# A nanobody against a bacterial PPC domain-containing protein

The starting design was a 118-residue nanobody, modelled with all three of its binding loops (CDR1, CDR2 and CDR3) against a bacterial PPC domain-containing protein. Nothing was measured: every structure and outcome described here came from computational prediction.

Target sequence: MKFVRQENEIIMRIERGEKVVESIKELCITEKIEGGFFYGLGAVDWVEVAHYNVPNKKYRSQEFEQAFEVTNLTGSIGVFASEVVVHAHITLSDTEMNAFGGHVVEAIVSGTMEILLTPLSRLQKISDDSIGLKIFDL

Starting nanobody: QVQLQESGGGLVQPGGSLRLSCAASGSTRSINYMGWYRQVPGKERELVATISSGGDTDFADSARGRFTISRGNAKNTVYLQMNNLKPEDTAVYYCWSRPNDPFFPGTWGQGTQVTVSS

Residues are numbered sequentially along each chain, without an antibody numbering scheme. In CDR1, Ser27, Arg29 and Ser30 met the target's Glu63, Glu65 and Glu48, respectively. Tyr33 of CDR1 and Ser53 of CDR2 hydrogen-bonded to Lys25 and Glu22 on a target helix. CDR3 lay mostly across the target's strands, with Pro99 on Val105, Pro102 on Val85 and Phe104 against Ala50, Tyr59 and Val105.

Each trial made one or two swaps in the current lead, the best nanobody up to that point, and was compared with it.

## The target's helix and the surface around Trp46

In trial 1, binding to the target under Asp56Arg was predicted to improve. The CDR2 aspartate had made no steady contact, whereas arginine formed a salt bridge with the target's Glu26 and packed on Ile29. Its length and positive charge probably suited a helix face with an acid beside a hydrophobic residue. The binder's Phe104 also gained contact with target His103. This variant became the current lead.

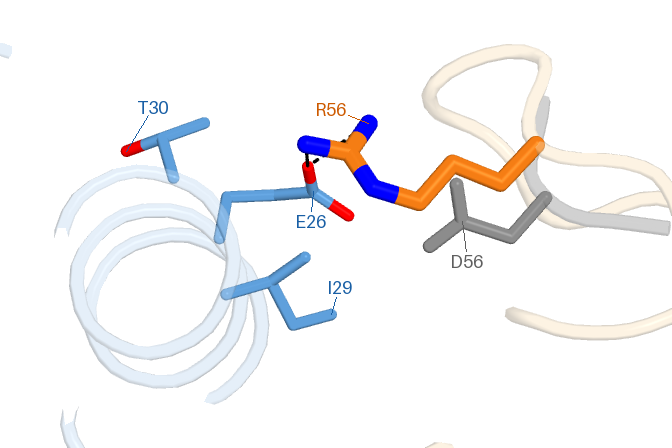
Asp56Arg near target Glu26, Ile29 and Thr30, with the old side chain gray, the new one orange and target residues blue. The close-ups each come from a single predicted structure, whose polar contacts are dashed; the text follows the consensus of the predictions, so the two can differ.

For the Arg29Val variant of trial 2, the modelled interface bound far worse. The CDR1 arginine had packed on the target's Trp46 and Ile108, paired with Glu65 and made a backbone hydrogen bond with Lys19. With valine, the nanobody could not be placed reliably. A short, uncharged side chain presumably could not serve both the hydrophobic patch and the acid. Arg29 stayed.

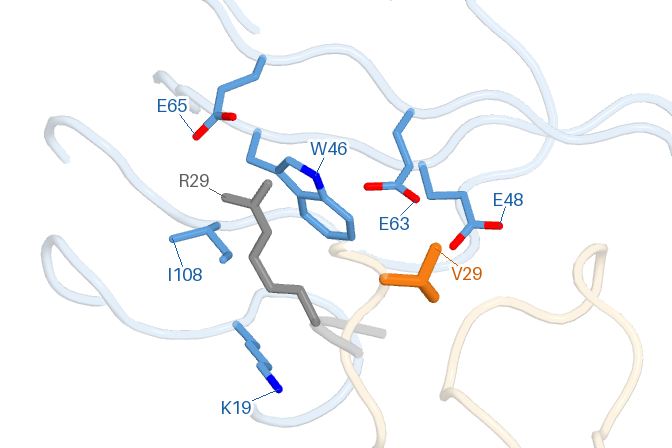
Arg29Val laid onto the earlier pose, near target Lys19, Trp46, Glu65 and Ile108.

Adding Ser52Lys and Asn100Val in trial 3 was expected to make binding far weaker. In CDR2, lysine replaced a serine with no steady contact and formed a salt bridge to target Glu26. In CDR3, valine packed on the target's Val21, Glu22 and Lys25 but lost the asparagine's backbone hydrogen bond with Lys25. Losing a polar group beside charged residues may have hurt, as may bringing a second positive charge to Glu26. Neither swap was kept.

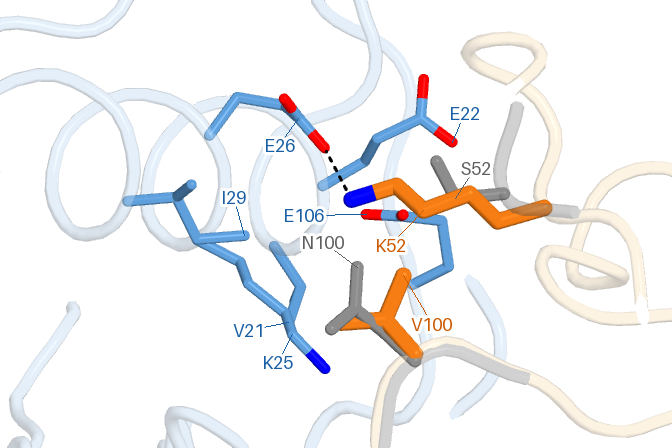
Ser52Lys and Asn100Val near target Val21, Glu22, Lys25 and Glu26.

Under Tyr33Asp and Asn100Gln, in trial 4, predicted binding was impaired. Glutamine still hydrogen-bonded to target Lys25 and also packed on Val21 and Glu22. Aspartate, however, gave up the tyrosine's hydrogen bond to Lys25 and sat close to the target's Glu83. Repulsion between those acids was a plausible cause, although the swaps were not separated. The current lead stood.

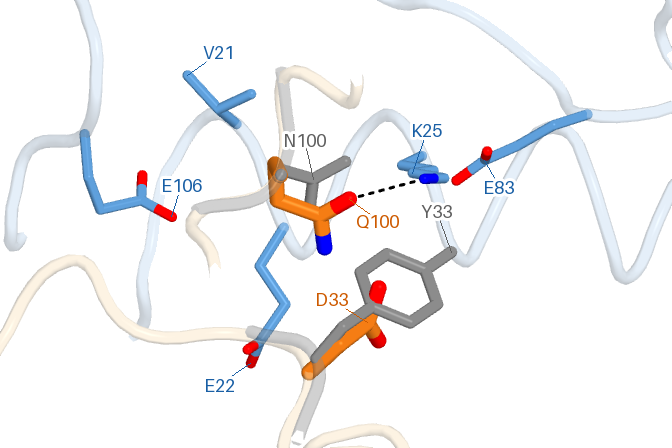
Tyr33Asp and Asn100Gln near target Glu22, Lys25 and Glu83.

## CDR1 and CDR3 on the target's strands

Trial 5 combined Arg29Gln with Pro102Val, and the interface was computed to bind far worse. No dependable pose emerged to compare with the arginine's contacts or the proline's packing on target Val85. Glutamine lacks the charge to form a salt bridge with the target's Glu65, which fitted trial 2, but removing a rigid proline could also have contributed. Both swaps were dropped.

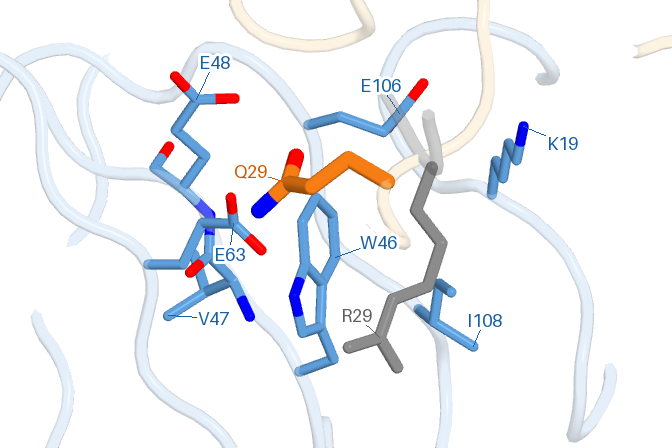
Arg29Gln laid onto the earlier pose, near target Lys19, Trp46 and Ile108.

Introducing Ser30Asn and Pro99Ile in trial 6 was predicted to weaken binding greatly. Asparagine kept the serine's hydrogen bond to target Glu48. Isoleucine only grazed the target's Val105, where proline had packed, and the binder's Phe104 lost contact with target Ala50 and His103. Proline restricts the backbone, so its removal may have unsettled CDR3. The pair was discarded.

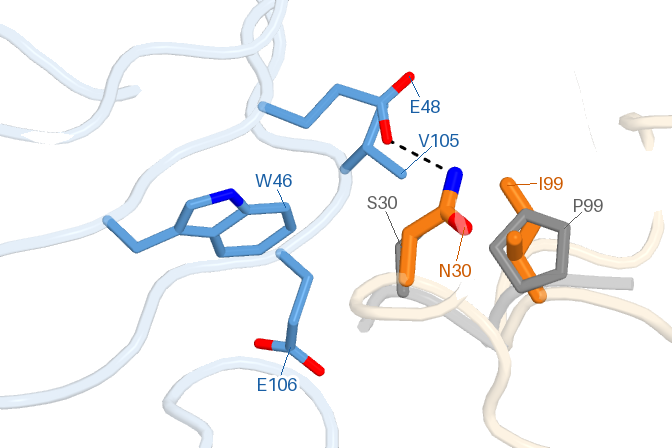
Ser30Asn and Pro99Ile near target Trp46, Glu48 and Val105.

In trial 7, modelled binding under Arg29Ile and Asp101Arg was severely impaired. The nanobody again had no convincing placement. Isoleucine could offer hydrophobic surface to the target's Trp46 but no charge to Glu65, while a bulky arginine replaced the aspartate that had hydrogen-bonded to target His103. Either change might have been responsible, and neither was retained.

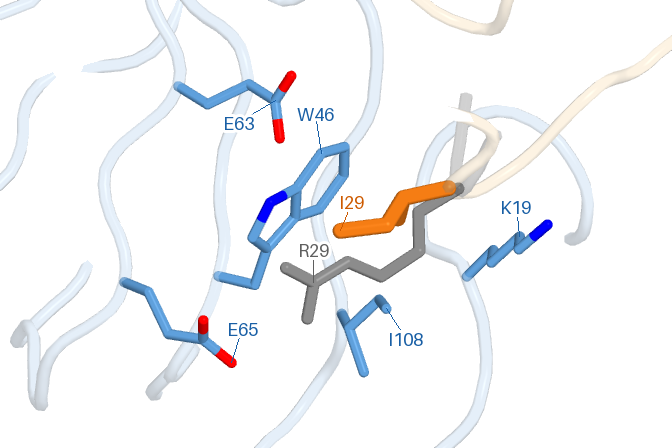
Arg29Ile laid onto the earlier pose, near target Trp46, Glu65 and Ile108.

With Pro102Tyr and Phe104Ile, in trial 8, the predicted interface bound about as well as before. Tyrosine kept the proline's contact with target Val85 and extended to Phe80, Glu83 and Lys134. The smaller isoleucine held the target's Tyr59 and Val105 but lost Ala50 and His103. Gains at one position may have offset losses at the other, or both may have mattered little. The current lead was unchanged.

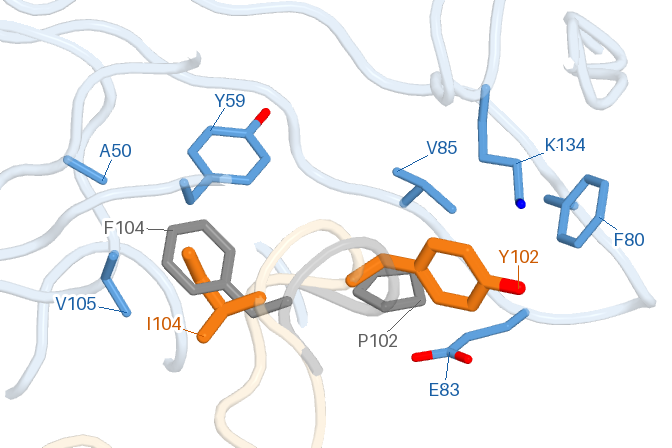
Pro102Tyr and Phe104Ile near target Tyr59, Phe80, Val85 and Val105.

Adding Pro99Gln and Phe104Tyr in trial 9 was expected to make binding weaker. Glutamine still packed on target Val105, and tyrosine kept the phenylalanine's contacts except target His103. The binder's Asn100 lost its backbone hydrogen bond with target Lys25. Similar losses had been tolerated in trial 8, so the contacts did not clearly explain the decline. Neither swap went forward.

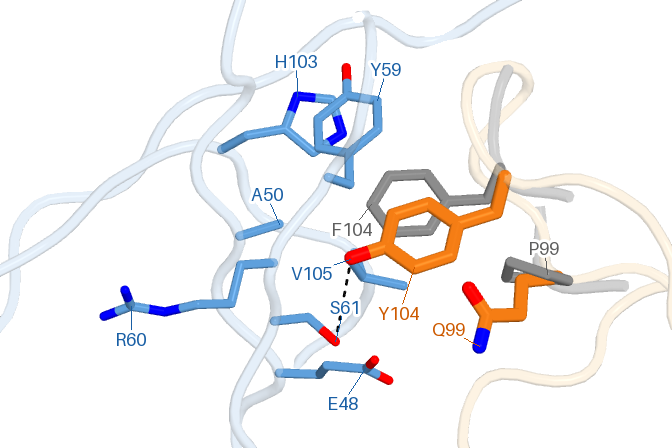
Pro99Gln and Phe104Tyr near target Ala50, Tyr59, His103 and Val105.

## Around the target's Glu65, Glu26 and Tyr59

In trial 10, binding under Arg29Lys and Arg56Asp was predicted to suffer. Lysine preserved the arginine's contacts with the target's Lys19, Trp46 and Glu65, losing Ile108. Aspartate undid trial 1, giving up target Glu26 and Ile29, which could by itself account for a decline. Lysine was the only replacement at position 29 to yield a pose, suggesting that a long, positive side chain mattered there. Both arginines stayed.

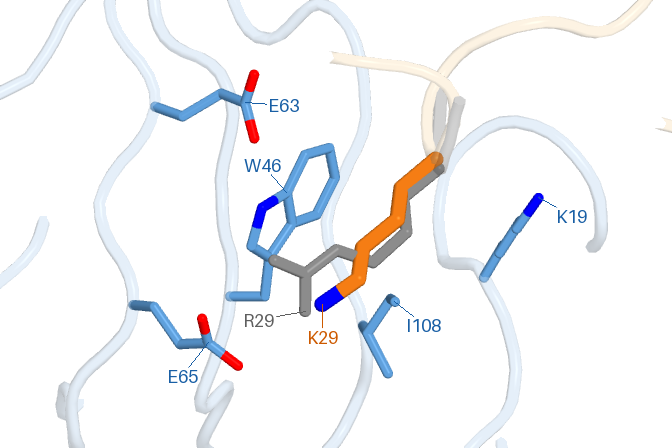
Arg29Lys near target Lys19, Trp46, Glu65 and Ile108.

For trial 11's Phe103Tyr variant, the modelled interface bound essentially no differently. In the current lead, this CDR3 ring packed on the target's Tyr59, Leu133 and Lys134. Tyrosine kept Leu133 and Lys134 but lost Tyr59, and its hydroxyl gained no hydrogen bond to the target. A ring of similar size apparently did much the same job, and the swap was not adopted.

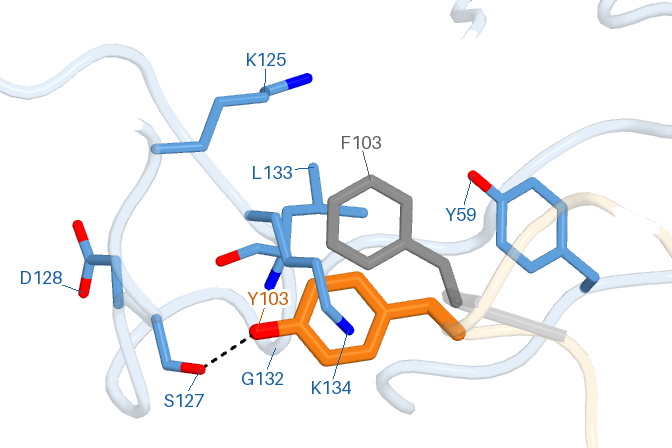
Phe103Tyr near target Tyr59, Leu133 and Lys134.

Adding Phe104Tyr alone, in trial 12, was expected to leave binding about the same. The ring stayed on the target's Tyr59 and Val105, trading Ala50 and His103 for a hydrogen bond to Ser61. Phe104 was retained. The result also pointed to Pro99Gln as the likelier problem in trial 9, perhaps because glutamine could touch target Val105 without shaping the loop as proline did.

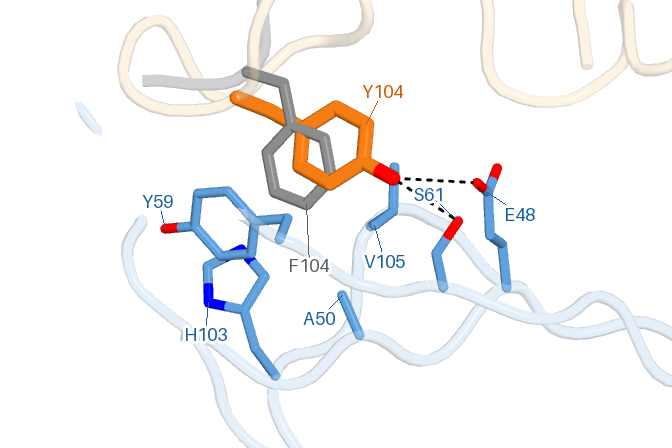
Phe104Tyr near target Tyr59, Ser61 and Val105.

## The helix face and the strands at Val86 and Val105

In trial 13, computed binding under Ser53Asn and Asp101Asn was improved. Asn53 kept the serine's hydrogen bond to target Glu22 and added packing against it. Asn101 exchanged the aspartate's bond to target His103 for one to the backbone of Val86, and the binder's Phe103 gained contact with target Val85. An amide can both donate and accept hydrogen bonds, which may have suited each site. The swaps shared the credit and entered the current lead together.

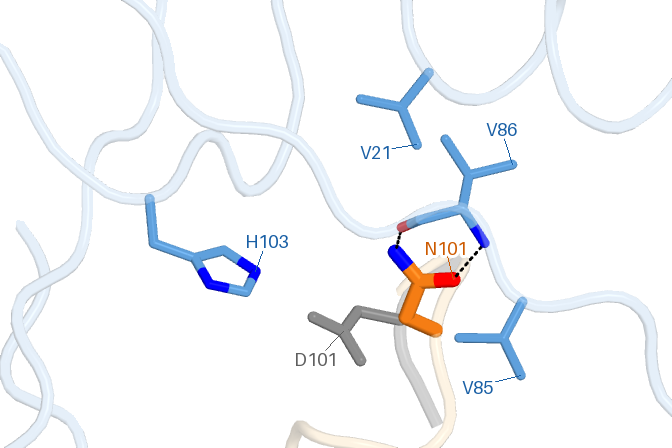
Asp101Asn near target Val85, Val86 and His103.

For the Ser30Thr and Pro99Ser variant of trial 14, the interface was predicted to bind far worse. Threonine packed on the target's Glu48 and Val105 but lost the hydrogen bond to Glu48. Ser99 scarcely reached target Val105, and the binder's Asn101 lost its bond to target Val86. A looser CDR3 was again plausible, though the CDR1 change could also have mattered. Both swaps were set aside.

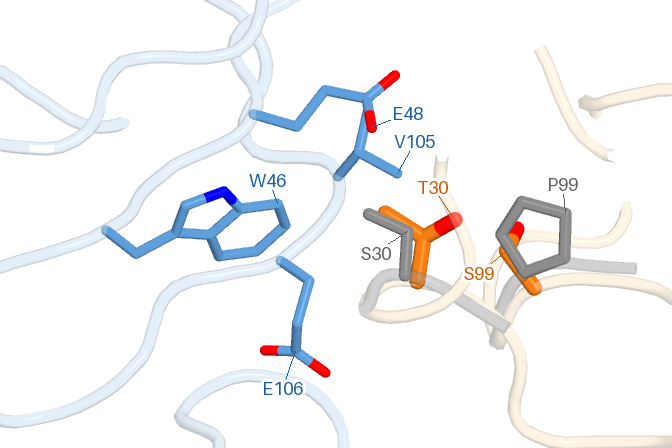
Ser30Thr and Pro99Ser near target Glu48 and Val105.

Introducing Tyr33His and Pro99Leu in trial 15 was expected to make binding much weaker. The shorter histidine lost the tyrosine's hydrogen bond to target Lys25, and leucine merely brushed target Val105. The binder's Asn100 and Asn101 also lost their hydrogen bonds with the target's Lys25 and Val86. Hydrophobicity seemed a poor substitute for proline's shape, although histidine's share was unknown. The current lead remained.

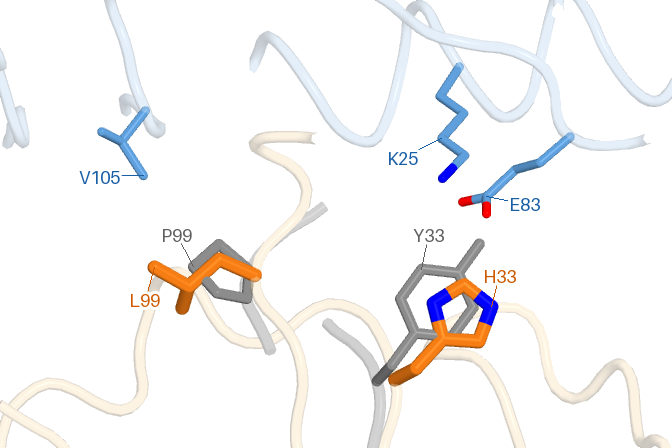
Tyr33His and Pro99Leu near target Lys25, Glu83 and Val105.

In trial 16, binding under Gly54Ala and Phe103Trp was predicted to improve. Alanine packed on target Glu26, which glycine had hardly reached. Tryptophan kept the phenylalanine's contacts with the target's Tyr59, Val85, His87 and Lys134, extended to Val86 and His103, and hydrogen-bonded to that histidine. Both swaps plausibly filled spare room, though neither was tested alone. They were carried forward.

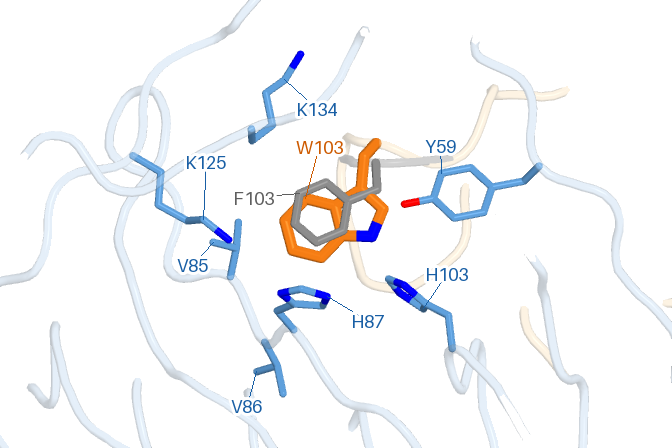
Phe103Trp near target Tyr59, Val85, Val86, His87, His103 and Lys134.

## What the predictions favored

The best design overall came from trial 16 and carried Ser53Asn, Gly54Ala, Asp56Arg, Asp101Asn and Phe103Trp. Its interface was modelled with confidence, and its predicted binding was far better than that of the starting design.

Final nanobody: QVQLQESGGGLVQPGGSLRLSCAASGSTRSINYMGWYRQVPGKERELVATISNAGRTDFADSARGRFTISRGNAKNTVYLQMNNLKPEDTAVYYCWSRPNNPWFPGTWGQGTQVTVSS

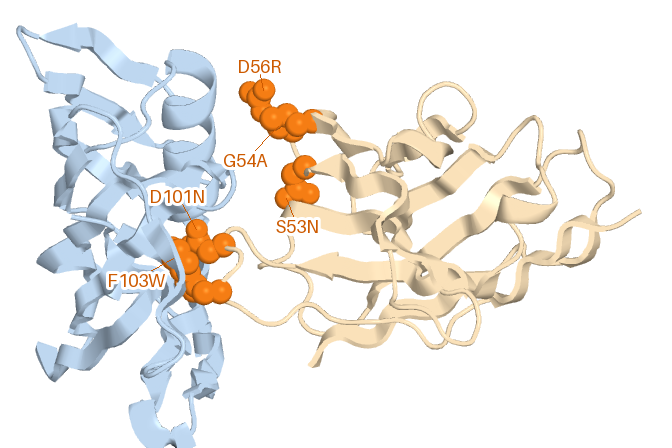
The whole final complex, with the target pale blue, the binder pale orange and side chains that differ from the start shown as orange spheres.

The predictions favored long, positive side chains where the target offered an acid beside hydrophobic surface: Arg29 for its Glu65, Trp46 and Ile108, and Arg56 for its Glu26 and Ile29. Along the helix, the preferred binder also had Asn53 at target Glu22, a small Ala54 at Glu26, and Tyr33 and Asn100 hydrogen-bonding with Lys25. On the strands it had Ser30 bonded to target Glu48, a rigid Pro99 on Val105, a neutral Asn101 at the Val86 backbone and a large aromatic Trp103 between Tyr59 and Val85. Binder position 104 accepted either phenylalanine or tyrosine.

The changes to avoid were uncharged residues at binder position 29 and aspartate at 56. With less certainty, because they were only tried in pairs, the predictions also argued against replacing Pro99, Tyr33 or Asn100, and against placing an acid near the target's Glu83.